# A two-helix minibinder against a DUF4268 domain

The binder covers a mostly helical surface of a DUF4268 domain-containing protein from Bacillota. Two target helices present a mix of nonpolar and small polar side chains, bordered by loops with charged residues. The binder, 68 residues long, lays its own two helices across this surface.

Target sequence: MINLGTLKEIKDLREVWPHEARDFTPWLAKNISILGDEVCIDISIEETESSVGDFNVDIFATDADTGKKIIIENQLEETDHDHLGKLITYASGKSADLVILLVRKARPEHRAAIEWLNNHTDEGVGFILCEIKVFKIGNSEPAPKFEIIEQPNNWIKEMKKPSGTIERTVLPKIKDMLG

Starting binder sequence: NEEEEEDEMLIAIFEFMIEYWEKRLREIAARPDPDSELNRLVARTYRRWLEAAREDLEKAKARLAARQ

Modelled complex:
């Protein structure tokens, strides 16, 4: 007879990653495909703790298929709005085509801000708000799970289009290749 | 009620974003080369966002006042 386990959330992420910068960010960089699978992007890490303008980003990466620039910023501890301000700065400088904010728990005001930004940013930049949770079954090893809370309108449809759709960097590259 | 709570939340986050962008514009103006191409681009983006956010802030405030 097969015994079914009970899924249990580890709510204090410090049990898994005691420090965000020393433990979580390096783990994420080595395991980026778990996030990539959730957002449906083949994410290629370029730098950790990368300088963008006057700010350091936790992870700078690219979409391996399109070359789009991706910035990932982690906010696993409950803090003020500082990380939202950083995301806005990255997008305004055109330093990223996609900005991902990873949080332990999405706050309603941050969700509202991300939604507003996706509706008011017309330079081909998208924002994703994503939660990170950790689960186990009995005494199993902990298992991370990402969950998209907010994303650009038509995000999944846009990602499934043939190459060269709507991506400003992709269109010029395709024309150059064909030329 | 839920509509009043949503408008109160929107007002709070818009006020935060507006204050943040205003702070960033002051910081850019204080840089040694505030008129560089990158600084101009960033400032223009912030001003566009400020205009839109201020409009939406006033709309949220008007909705909240009308329900009271």

All structures and binding effects here are computed, and none is an experimental result. Each variant is compared with the working design, the best one up to that point. Mutations always refer to the binder.

## The aromatic contacts

What happens with F16S, which puts serine in place of a helix 1 phenylalanine resting against the target's H81 and L84? The mutation is predicted to impair binding and is dropped. The model cannot place this variant reliably, but serine is probably too small and polar to cover the surface that the ring covers.

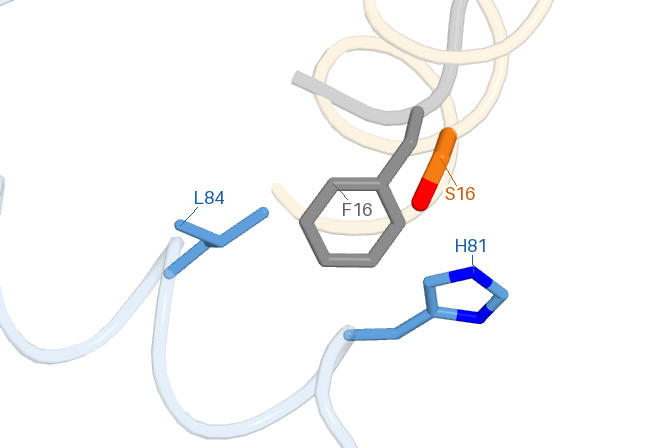
F16S beside H81 and L84, with the old side chain in gray, the new one in orange and target residues in blue. Dashes in these pictures mark polar contacts in a single prediction; a bond that most other predictions lack is treated as absent in the text.

Can F14Y/W49Y exchange two aromatics for tyrosines? Binder F14 touches the target's W116, while binder W49 lies among I88, W116, L117 and T121 and hydrogen-bonds to the backbone of H120. The variant ranks lower, so the starting design stays. No dependable pose emerges. Tyrosine may be unable to reproduce tryptophan's broad surface and hydrogen bond, although either mutation could be responsible.

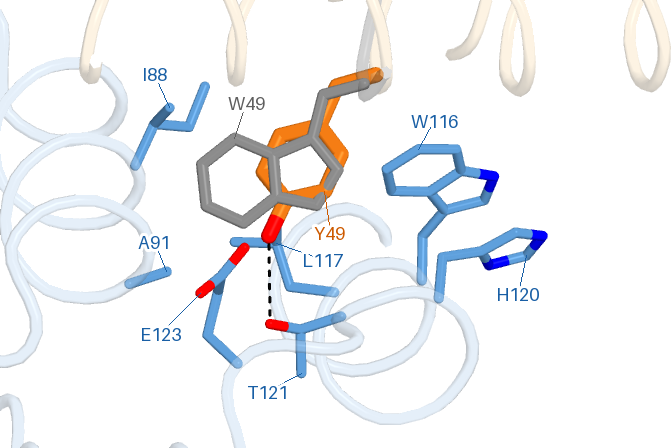
W49Y with target residues including I88, W116, L117, H120 and T121.

## Helix 2 and the faces of S92 and W116

How does V42S fare, given that this helix 2 valine sits against the target's S92? The modelled interface improves greatly, and the variant becomes the working design. The new serine only grazes S92 and G93, but contacts appear elsewhere: binder I13 reaches L84, M17 reaches I88, and R24 forms a salt bridge with D54. Removing a branched side chain may let the whole binder settle closer.

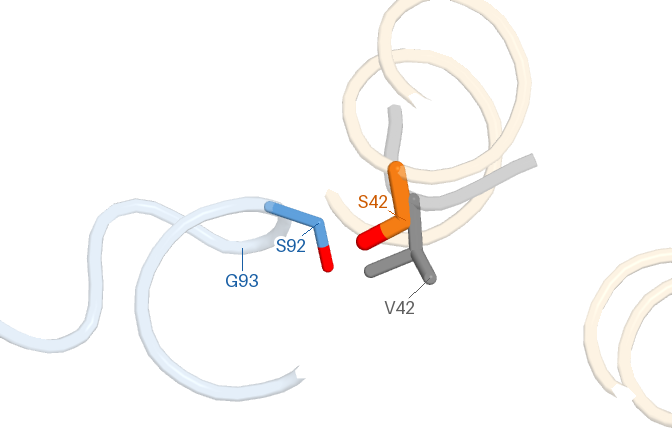
V42S next to the target's S92 and G93.

What does F14V/L38K do to the binder's ring against target W116 and its leucine against G93? The variant is expected to be a much weaker binder and is set aside. Its placement is uncertain. Valine could leave W116 poorly covered, but that effect cannot be separated from the lysine's.

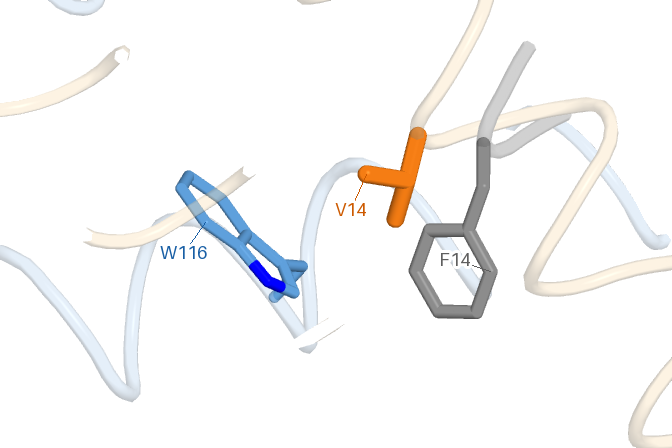
F14V beside the target's W116.

Binder A52 also touches target W116, so what follows from A52F? This variant scores far below the working design, which keeps its alanine. With no trustworthy pose, the reason is a guess: the helix may pass so close to W116 that a methyl group fits where a phenyl ring cannot.

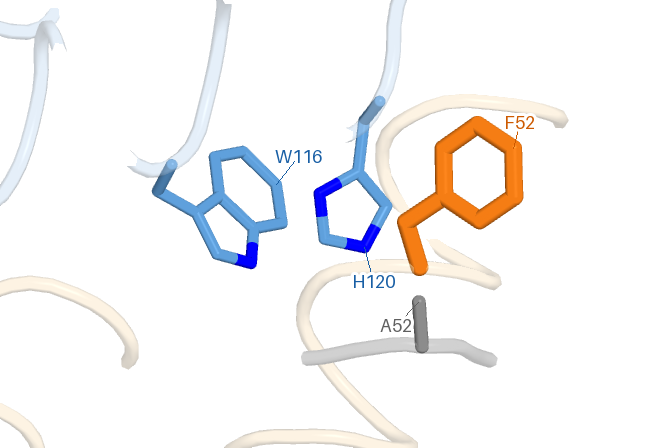
A52F with the target's W116 and H120.

## Along the target helices, from H81 to W116

How does the binder's contact with target H81 and L84 respond to F16W? The mutation is predicted to improve binding and joins V42S in the working design. Tryptophan keeps both partners. Binder Y20 gains contact with I88 and L41 with G93, while I13 loses L84. Taken with the serine result, this suggests that the patch rewards a broad aromatic surface.

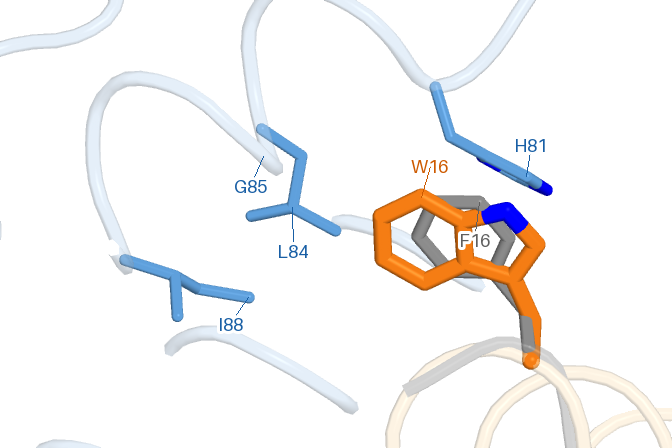
F16W near the target's H81, L84, G85 and I88.

What is the effect of Y20F? The binder's tyrosine lies over target G85 and I88 and hydrogen-bonds to T89 and the G85 backbone. The variant ranks about level, and tyrosine is retained. Phenylalanine gives up the hydrogen bonds but still covers G85 and I88, so the ring seems to matter more than its hydroxyl.

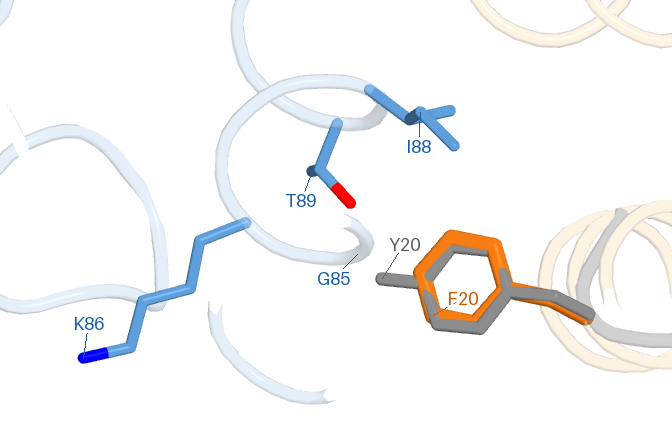
Y20F with the target's G85, K86, I88 and T89.

What if D56M replaces the helix 2 aspartate that hydrogen-bonds to target W116? The modelled interface deteriorates sharply, and the aspartate stays. Methionine makes only glancing contact with W116, binder M9 loses A112, and W49 no longer rests against H120. A tryptophan has a ring NH as well as a nonpolar face, and aspartate probably supplies an acceptor for it that methionine cannot match.

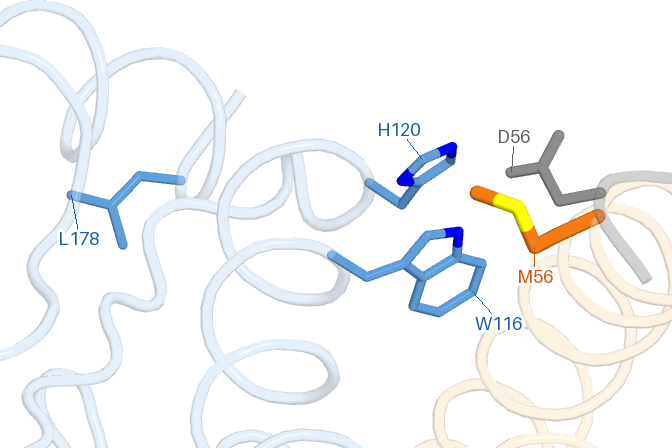
D56M with the target's W116, H120 and L178.

How does M9F/Y20E compare? Binder M9 touches target P108, E109 and A112, and Y20 has its ring and hydrogen bonds at G85, I88 and T89. The pair ranks far lower and is discarded. The binder shifts, leaving F9 just brushing P108 and E20 near the like-charged D82. Binder I13 gains A112, and W16 gains H110 and a hydrogen bond to H81, but M17 loses I88 and Y46 loses S92. Charge repulsion and the missing ring are plausible causes, though M9F may contribute.

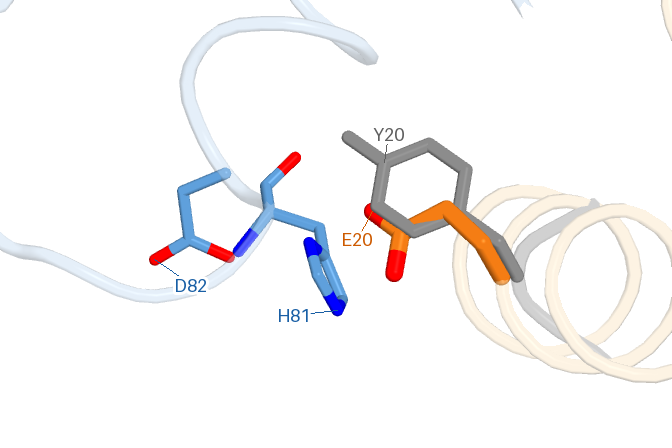
Y20E near the target's H81 and D82, with the old binder laid onto the new pose.

What comes of M17E, at a helix 1 methionine that touches target I88 and A113? It is predicted to impair binding severely and is not kept. The model finds no convincing arrangement. A carboxylate here would probably give up its water without finding a polar partner among these nonpolar neighbours.

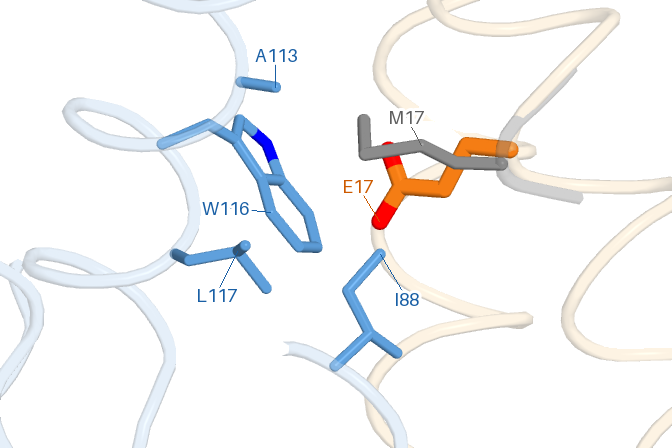
M17E with the target's I88, A113, W116 and L117, the variant laid onto the earlier design's pose.

## The S92 to S95 edge and the helix 1 contacts

What does L38R/T45N change? Binder L38 lies against target G93, while T45 touches S92 and hydrogen-bonds to its backbone. The variant is expected to be a stronger binder, and both mutations enter the working design. R38 hydrogen-bonds to S95, N45 preserves the threonine's interactions, and binder S42 gains a hydrogen bond to S92. Meanwhile binder M9 loses A112, M17 loses I88 and L41 loses K94. This serine-rich edge appears to suit polar partners, though neither mutation can be credited alone.

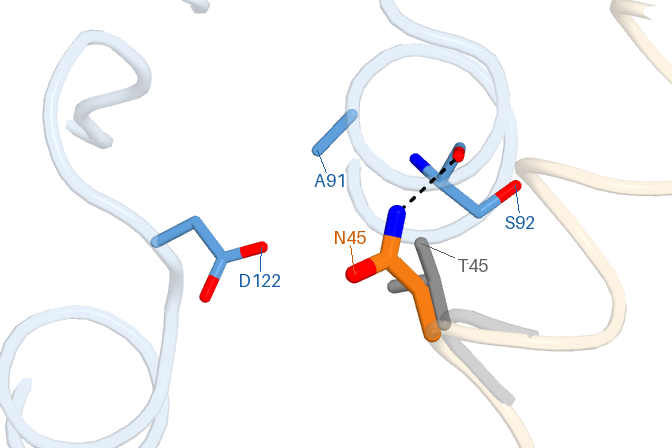
T45N beside the target's A91, S92 and D122.

How does F14A/Y20L perform, replacing the binder's ring at target W116 and the one over G85, I88 and T89? It scores far below the working design and goes no further. A14 makes no lasting contact, L20 keeps only I88, and binder W49 loses A91. Less of both target helices is covered, which may explain the drop without showing which ring matters more.

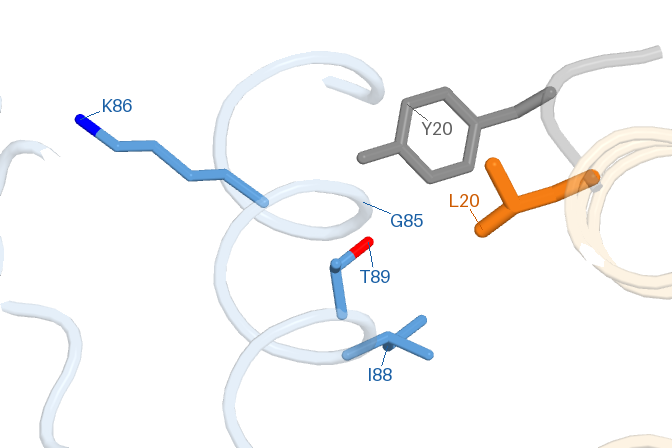
Y20L with the target's G85, K86, I88 and T89.

Binder M17 now touches target A113, so where does M17L land? Predicted binding is essentially unchanged, and methionine remains. Leucine lightly contacts L84, I88 and A113, while binder W21 gains L117 and W49 loses A91. Given the glutamate result, nonpolar character seems more important here than exact shape.

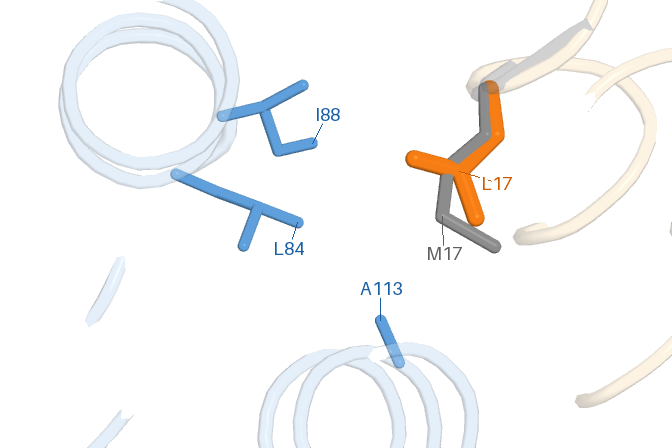
M17L among the target's L84, I88 and A113.

What do two histidines do in M9H/Y46H? Binder M9 rests on target P108 and E109, and Y46 both touches and hydrogen-bonds to S92. The modelled interface deteriorates badly, so neither is adopted. H9 keeps only P108, H46 just skims I88 and S92, and binder S42 loses a hydrogen bond to the G93 backbone. The shorter ring at position 46 may disturb the network around S92, but both sites lose contact.

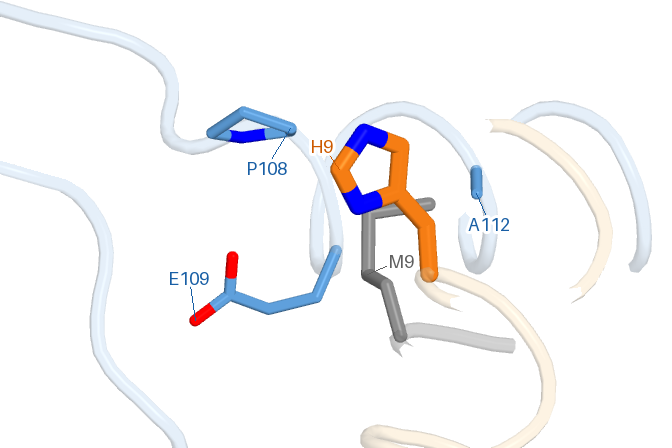
M9H near the target's P108, E109 and A112.

## The rim of the interface

What happens when L41R replaces the binder leucine lying against target G93? The variant ranks lower, and leucine stays. Arginine still touches G93 and adds K94, so lost contact does not explain the result. One possibility is that its positive charge sits poorly beside that lysine.

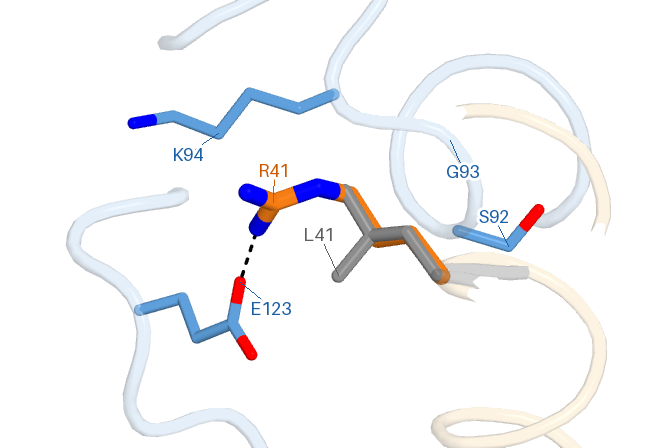
L41R with the target's S92, G93, K94 and E123.

Does A12G matter, at a helix 1 alanine with no regular target partner? It scores about the same as the working design and is not carried forward. Glycine makes no consistent contact either. Although glycine generally destabilizes helices, no clear cost shows here.

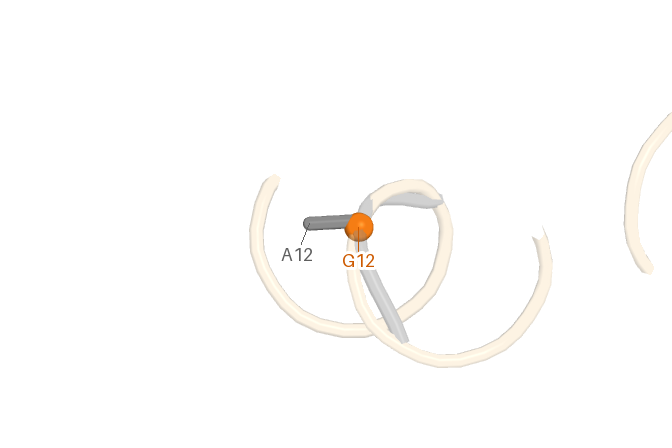
A12G, with the old binder laid onto the new pose and no target residue close enough to draw.

And R44K, at a helix 2 arginine that also lacks a persistent target contact? The ranking hardly moves, and arginine is kept. Lysine likewise stays free of the target and preserves the charge, which probably accounts for the tie.

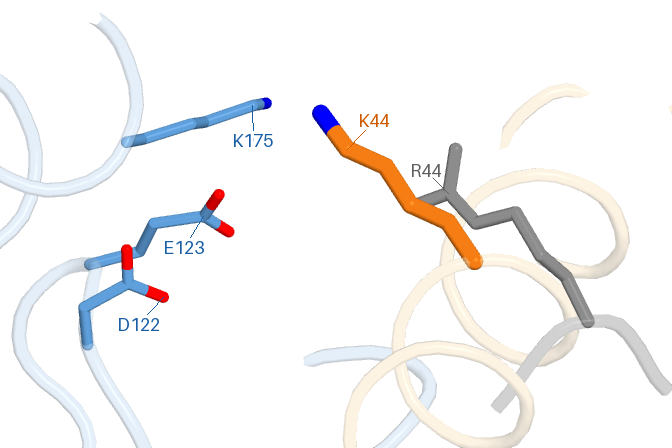
R44K with the target's D122, E123 and K175.

What results from I13V/F14M, where binder I13 touches target E109 and F14 touches W116? The variant is expected to be a weaker binder and is not adopted. V13 contacts E109 and A113, M14 still reaches W116, and binder W49 loses A91. The contacts explain little. Flexible methionine may cover W116 less well than a ring does, but valine could share the cost.

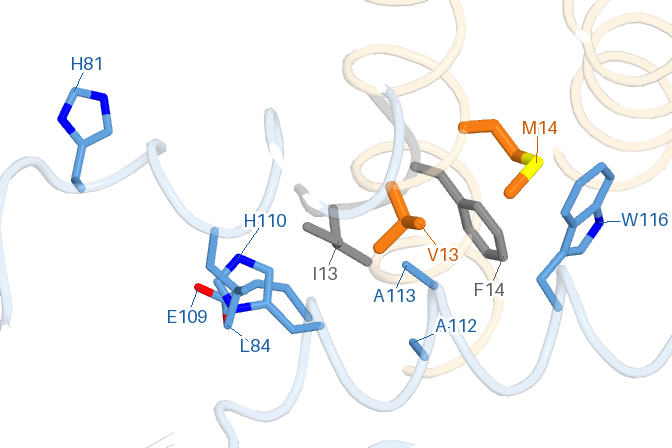
I13V/F14M with target residues including E109, A112, A113 and W116.

## What this surface asks of a binder

The best design carries F16W/L38R/V42S/T45N. It ranks far above the start, and its interface is predicted with confidence.

Final binder sequence: NEEEEEDEMLIAIFEWMIEYWEKRLREIAARPDPDSERNRLSARNYRRWLEAAREDLEKAKARLAARQ

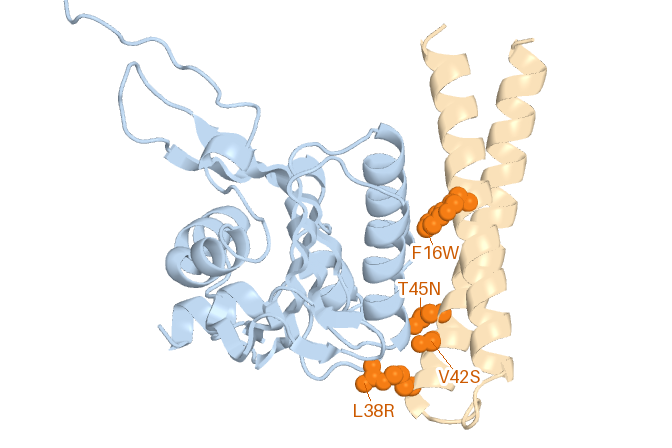
The final complex, with the target in pale blue, the binder in pale orange and side chains that differ from the start as orange spheres.

The predictions favor surrounding the target's W116 with binder F14, W21 and W49, a small residue at position 52, and a hydrogen-bond acceptor such as D56. W49 reaches especially widely, from target I88 to T121. Every variant replacing F14 or W49 ranks lower, though each carries another mutation.

Along helix 1, they favor a large aromatic at position 16 against target H81 and L84, tyrosine or phenylalanine at 20 over G85 and I88, and methionine or leucine at 17. Binder M9 and I13 cover the patch around P108 and E109.

Along helix 2, they favor polar partners for the target's S92 to S95 edge. Serine at 42 gives the largest gain, and R38 and N45 help as a pair. Binder Y46 also hydrogen-bonds to S92, and R48 forms a salt bridge with D122.

The changes to avoid, on these predictions, are a small polar residue at 16, an acid at 17, arginine at 41, bulk at 52 and loss of the acceptor at 56. An acid at 20 is also suspect because it approaches the target's D82. Positions 12 and 44 tolerate the modest substitutions tried.